Student: What surface of the target does this minibinder cover?

Tutor: The target is a DUF2325 domain-containing protein from Thermodesulfobacteriota, and the 91-residue binder lays its first two helices across the ends of two target helices and nearby loops. All structures and outcomes here are computed predictions, with no experimental check.

Student: The target sequence is: MNVVLIGGMDRLERHYIEEAENCGVKLKVFSKSQTGLSSKIGSAEALILFTNKVSHRIRNEALNMAKARNIPVHMCHSCGICSLRTCLLNCLSPQ

The starting binder, our first parent sequence, is: NKYVKMIFNIMKFAASAEQLARVMANLFEKLRHSKKKQREFIKGLEMAIKRTERDLRENPHLQSHEDYQRRLRVLKMAKKVLPELRRKAAQ

Folding the sequences together gives this model.
Amino acid sequence: MNVVLIGGMDRLERHYIEEAENCGVKLKVFSKSQTGLSSKIGSAEALILFTNKVSHRIRNEALNMAKARNIPVHMCHSCGICSLRTCLLNCLSPQ
Amino acid sequence: NKYVKMIFNIMKFAASAEQLARVMANLFEKLRHSKKKQREFIKGLEMAIKRTERDLRENPHLQSHEDYQRRLRVLKMAKKVLPELRRKAAQ
């Protein structure tokens, strides 16, 4: 399953990817304002959005792209590993 | 078997028995076009159940009492899901 993570702490990026792999998820991380959000979302089956660690601009851009492509968005209220696990399992749950 | 570690971790982190059942059904549905992958997934679930039983038996105090009880409920549901997936694979 291909998922894009929007936001979070840069220093945790590797840990986010490892936790996703442990649950069978291929995770691409967009943790700060970088170019290429459109390309990272392109093959995504779901988005995870860390609401407490993301700029309003990046959040709005990601939400608009997800809506346009009919990609489900899962909101995580903190950017820790435990919160990511919860959101990963929600991505793996039936629609 | 690539499914064992994945399913073991899903069983460990599932918030409820119901979430586990939904995740298993969703993952298995994605394998509907390959009998080989369905069999591998079912074997992975069998092995993940045994691994979870061993982990809880040998390491009962490595998590809170609440987490231990949650994992027991998840384990019980996984044992119920297993025969359901076997029936689907046989169709």

The first trial changes binder Arg22 to His in helix 2, where arginine grazes target Leu92 and Ser93. Is that a stronger binder or a weaker one?

Tutor: A weaker one, by prediction. Histidine rests against target Ser93, and the contacts don't explain the loss.

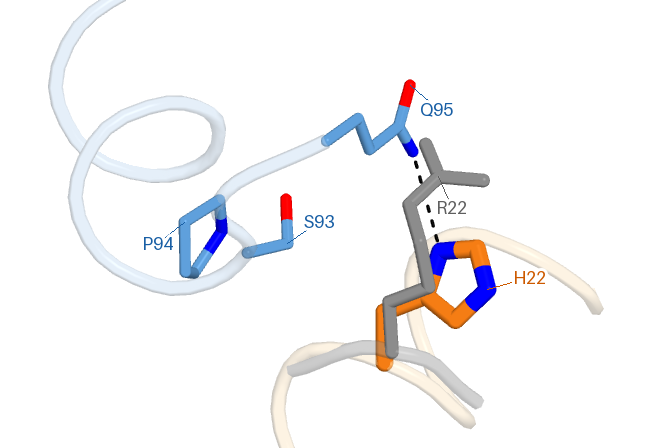
Arg22 to His, with the old side chain gray, the new one orange, and target Ser93, Pro94 and Gln95 blue. Here and below, any dashes link polar atoms that lie close in one sampled model; the discussion ignores those that don't recur across predictions.

Student: Next come Phe13 to Ser and Gln19 to Ser. Phe13, in helix 1, lies against target Arg85; Gln19, in helix 2, touches target Leu89 and hydrogen-bonds to Asn90. Is affinity lost or gained?

Tutor: Much predicted affinity is lost, and no reliable pose emerges. Serine may be too short for those contacts, though either change could be responsible.

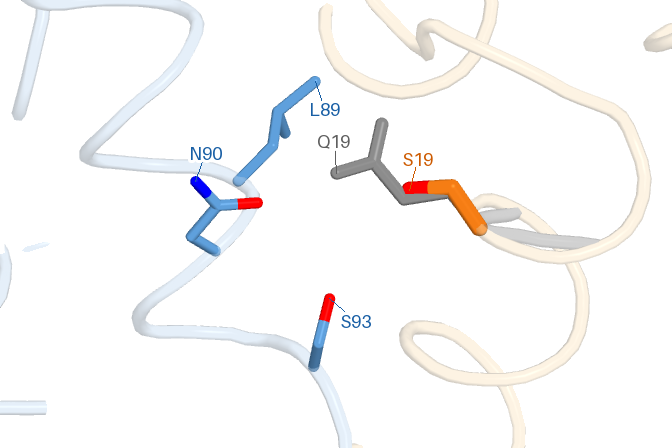
Gln19 to Ser, overlaid on the parent's pose, with target Leu89, Asn90 and Ser93.

Student: Binder Val23, in helix 2, sits against target Leu92 and Ser93. True or false: Val23 to Ile leaves binding about equal?

Tutor: False; predicted binding is far better, and this becomes the parent sequence. Isoleucine keeps both contacts and reaches target Leu89, its extra carbon probably filling a hydrophobic gap. Binder Gln19 trades its contact with target Leu89 for a hydrogen bond to Ser93, while binder Asn26 loses contact with target Pro94.

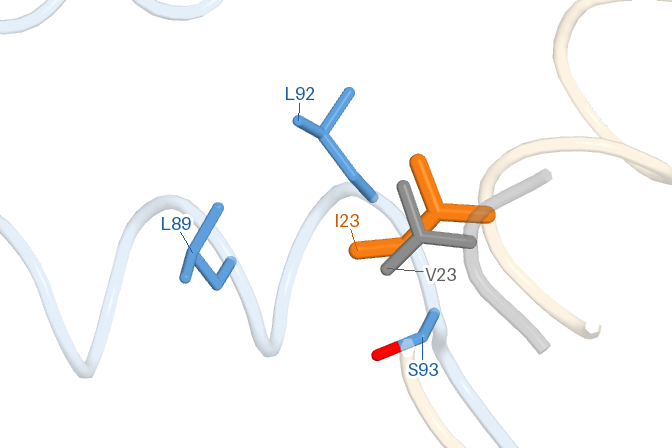
Val23 to Ile, with target Leu89, Leu92 and Ser93.

Student: Binder Ile10, in helix 1, now only brushes target Cys23, Leu89 and Leu92. Would binding be better or worse after Ile10 to Tyr?

Tutor: Far worse, as modelled, with no dependable placement. A lightly touching residue need not have room to grow, and the large, polar-tipped ring probably doesn't fit.

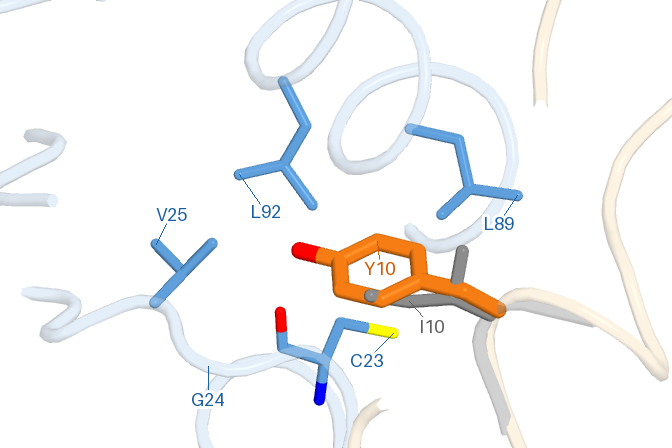
Ile10 to Tyr, overlaid on the parent's pose, with target Cys23, Leu89 and Leu92.

Student: Binder Ala90, in helix 4, makes no lasting target contact. Tell me if Ala90 to Asn compromises binding.

Tutor: No, predicted binding is intact. Asparagine makes no steady contact either, which probably explains the tie. The parent sequence keeps alanine.

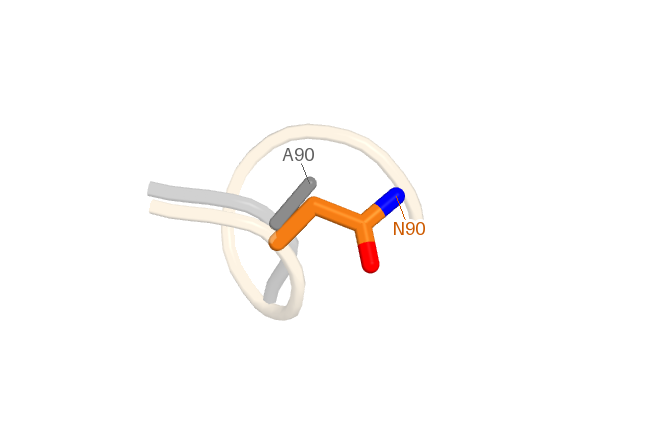
Ala90 to Asn, with no target residue near enough to draw.

Student: Now Met6 to Tyr with Ile23 to Phe. Met6, in helix 1, covers target Cys23 and Gly24, and Ile23 meets target Leu89, Leu92 and Ser93. Stronger or weaker?

Tutor: Far weaker in the prediction, with no settled pose. Either aromatic ring could crowd the interface.

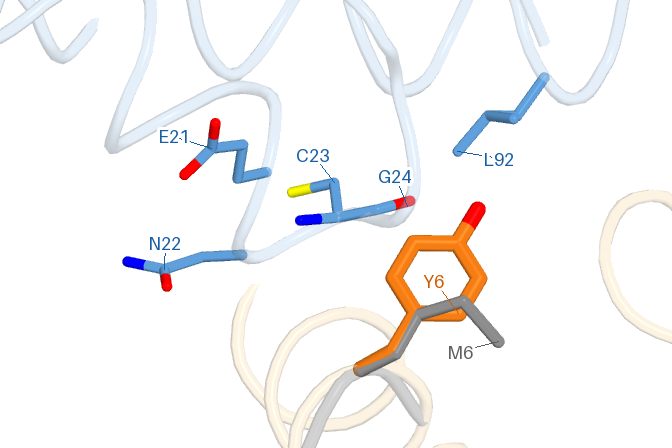
Met6 to Tyr, overlaid on the parent's pose, with target Asn22, Cys23, Gly24 and Leu92.

Student: Binder Asn9, in helix 1, touches target Asn22 and hydrogen-bonds to its backbone; binder Gln19 bonds to target Asn90 and Ser93. Does Asn9 to Leu with Gln19 to Glu lose or gain affinity?

Tutor: It is predicted to lose a great deal, and its placement is uncertain. Neither new side chain can ordinarily donate a hydrogen bond, a plausible cause, but their effects aren't separated.

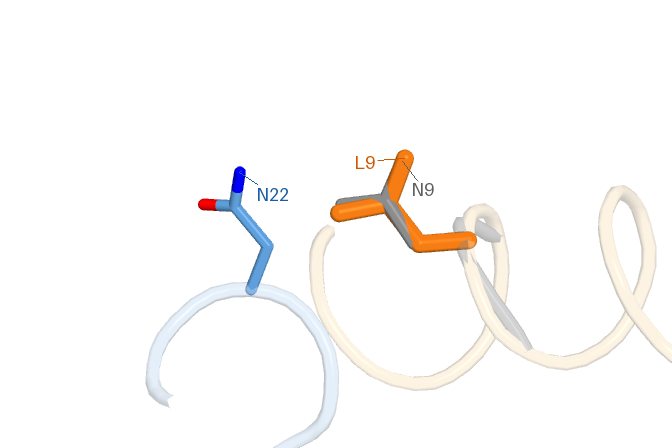
Asn9 to Leu, overlaid on the parent's pose, with target Asn22.

Student: Take Gln19 to Arg alone, replacing that partner of target Asn90 and Ser93. Variant and parent sequence bind about equally: true or false?

Tutor: False; the variant is expected to bind far worse, and has no trustworthy pose. A long, charged side chain may be unable to reproduce the neutral amide's bonds.

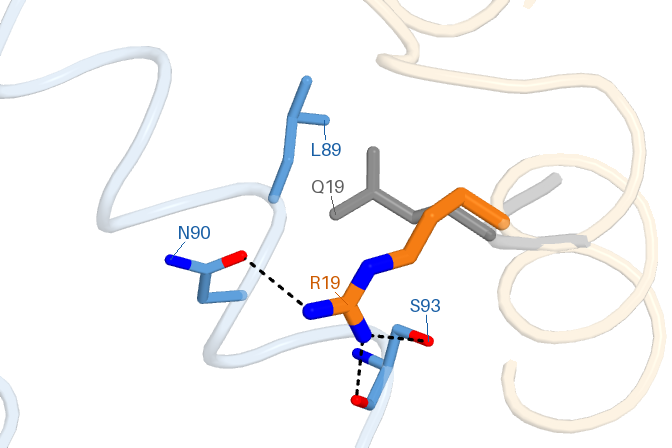
Gln19 to Arg, with target Leu89, Asn90 and Ser93.

Student: Would binding be better or worse after Met6 to Val and Phe13 to His? The methionine touches target Cys23 and Gly24, the phenylalanine target Arg85.

Tutor: Better, by prediction, and both changes enter the parent sequence. The new residues keep those contacts, and binder Asn26 regains target Pro94. Smaller side chains may let the binder settle more snugly, but neither change can take the credit alone.

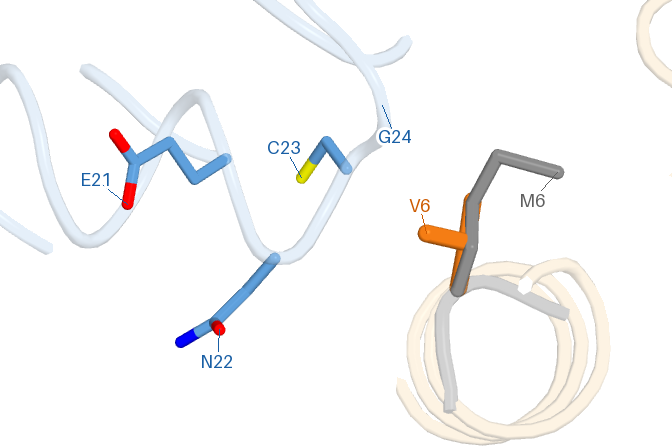
Met6 to Val, with target Glu21, Asn22, Cys23 and Gly24.

Student: Tell me if Lys5 to Leu with Ile23 to Trp compromises binding. Lys5, in helix 1, hydrogen-bonds to target Asn22, and Ile23 nestles against target Leu89, Leu92 and Ser93.

Tutor: Yes, predicted binding suffers badly, leaving no convincing pose. Leucine cannot make that bond, and tryptophan is probably too bulky. As with phenylalanine there, a second change clouds the cause.

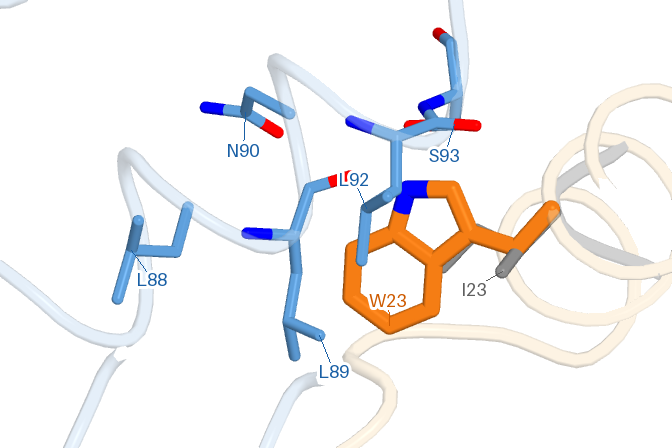
Ile23 to Trp, overlaid on the parent's pose, with target Leu89, Leu92 and Ser93.

Student: Binder Arg22 now leans on target Ser93. Does Arg22 to Ser give a stronger binder or a weaker one?

Tutor: Neither; modelled binding is equivalent, so arginine stays. Serine only skims target Leu92, Ser93 and Pro94. Arginine's contact therefore seems dispensable, and the earlier loss may reflect something particular to histidine.

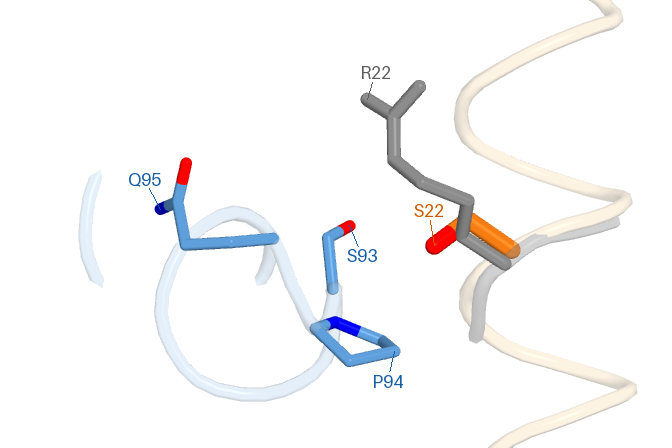
Arg22 to Ser, with target Ser93, Pro94 and Gln95.

Student: Binder Ala14, in the loop after helix 1, just reaches target Leu89. Does Ala14 to Gln lose or gain affinity?

Tutor: Predicted affinity falls sharply, and the binder has no clear placement. This turn may have room only for a small side chain.

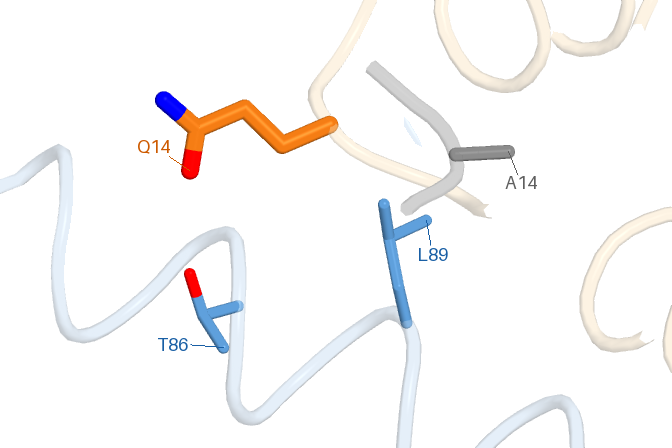
Ala14 to Gln, overlaid on the parent's pose, with target Thr86 and Leu89.

Student: Binder Val6 touches target Cys23 and Gly24, and binder His13 touches target Arg85. True or false: Val6 to Thr with His13 to Thr leaves binding about equal?

Tutor: False; computed binding is far worse. Thr6 keeps target Cys23 but loses Gly24. Thr13 touches target Arg85 and Leu89, while binder Ile10 loses that leucine. A hydroxyl replacing valine's methyl may be costly, as may losing the ring at 13.

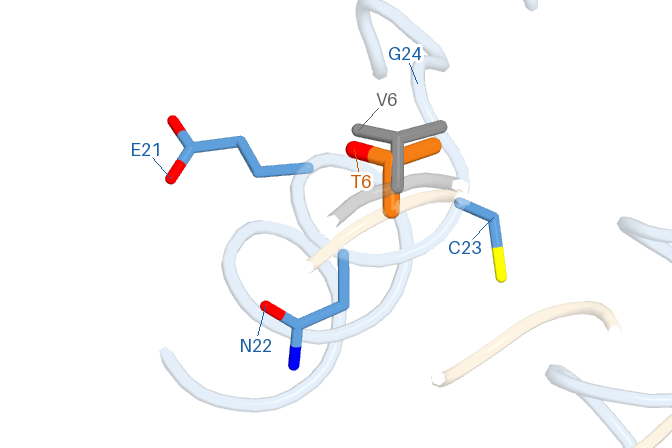
Val6 to Thr, with target Glu21, Asn22, Cys23 and Gly24.

Student: In the current parent sequence, Ile10 rests on target Leu89. Would binding be better or worse after Ile10 to Tyr here?

Tutor: Again far worse in the prediction, with no reliable pose. The same result in two backgrounds suggests tyrosine is too large for the site.

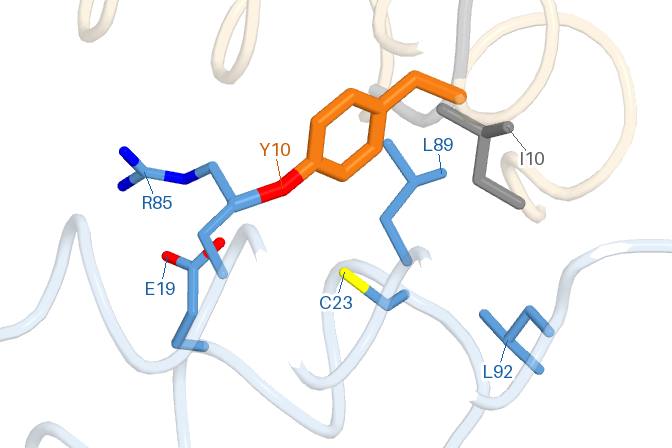
Ile10 to Tyr, with target Glu19, Cys23, Arg85, Leu89 and Leu92.

Student: Binder Asn26, in helix 2, hydrogen-bonds to the backbone of target Leu92 and touches Pro94. Tell me if Asn26 to Ile compromises binding.

Tutor: Yes, severely, as modelled. Isoleucine merely grazes target Leu92, Ser93 and Pro94. Backbone carbonyls at a helix's end often lack partners, so asparagine probably satisfies one that a hydrocarbon cannot.

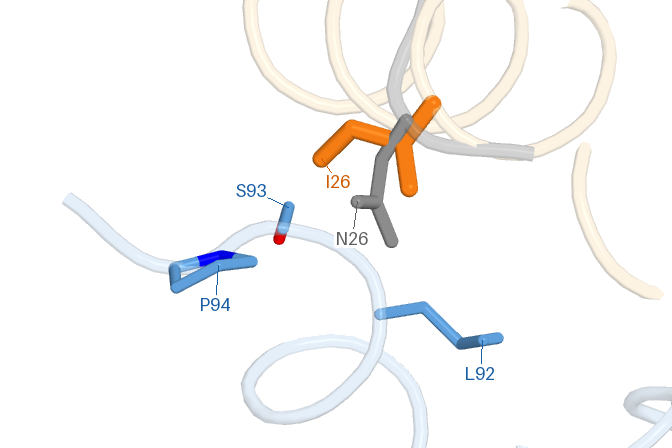
Asn26 to Ile, with target Leu92, Ser93 and Pro94.

Student: What about Ala14 to Met, at the loop position that brushes target Leu89: stronger or weaker?

Tutor: Far weaker, by prediction, although methionine makes fuller contact with that leucine. Binder Arg22 swaps packing against target Ser93 for a hydrogen bond, and binder Asn9 loses its bond to the backbone of target Asn22. The added bulk may shift the binder, which also fits the glutamine result.

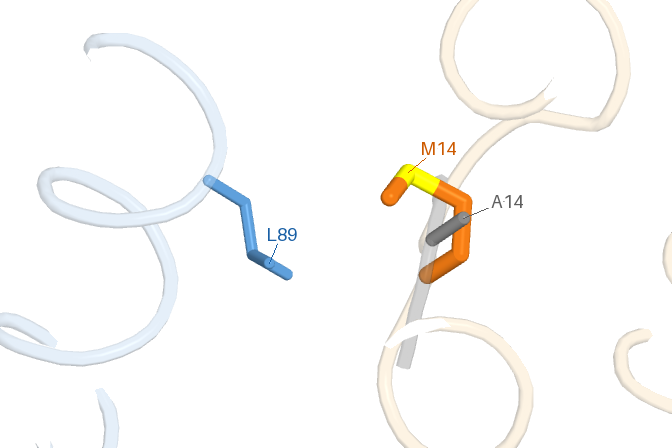
Ala14 to Met, with target Leu89.

Student: Binder Lys30, in helix 2, forms a salt bridge with target Glu45. Does Lys30 to Arg lose or gain affinity?

Tutor: It gains predicted affinity and becomes the parent sequence. Arginine keeps the salt bridge and also lies against target Met1, its broad guanidinium group probably helping it reach both.

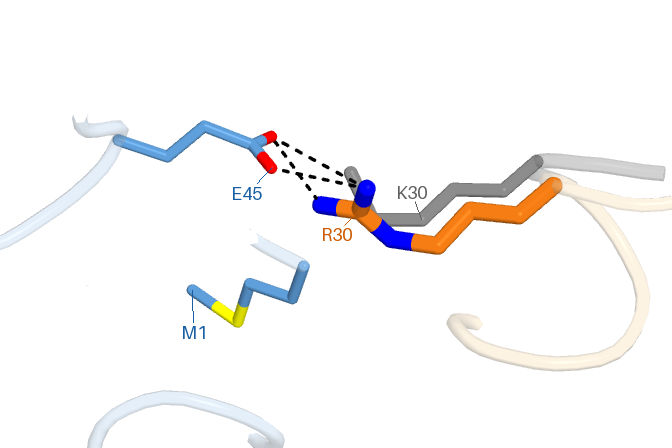
Lys30 to Arg, with target Met1 and Glu45.

Student: Which design is best overall?

Tutor: The one carrying Met6 to Val, Phe13 to His, Val23 to Ile and Lys30 to Arg, predicted to bind far better than the start: NKYVKVIFNIMKHAASAEQLARIMANLFERLRHSKKKQREFIKGLEMAIKRTERDLRENPHLQSHEDYQRRLRVLKMAKKVLPELRRKAAQ

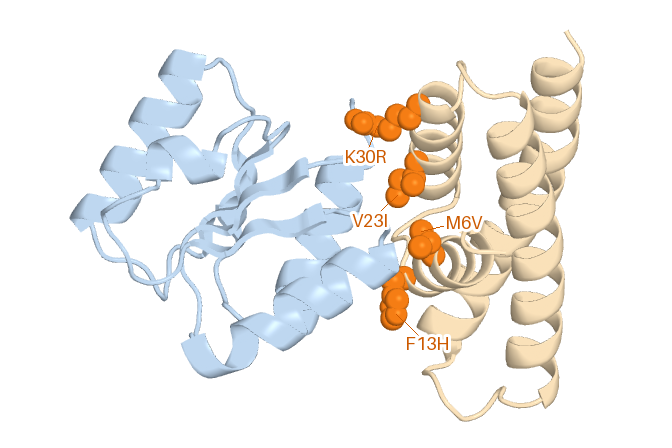
The final complex, with the target pale blue, the binder pale orange, and side chains that differ from the start as orange spheres.

Student: What does this target want from a binder?

Tutor: The predictions favor a center of medium-sized, nonpolar side chains: Ile23 against target Leu89, Leu92 and Ser93, and Ile10 against target Leu89. Beside them they favor compact Val6 over target Cys23 and Gly24, and the His13 ring against target Arg85, though only as a pair.

Around that center they favor neutral amides for hydrogen bonds: Asn9 to the backbone of target Asn22, Gln19 to target Asn90 and Ser93, and Asn26 to the backbone of target Leu92. Facing target Glu45, binder position 30 does better with arginine than lysine. Binder position 22 tolerates serine, and 90 tolerates asparagine.

They argue against tyrosine at binder position 10, long side chains at 14, arginine at 19, histidine at 22 and isoleucine at 26. Aromatic rings at 6 or 23 and small polar residues at 13 also look risky, though that evidence comes only from paired changes.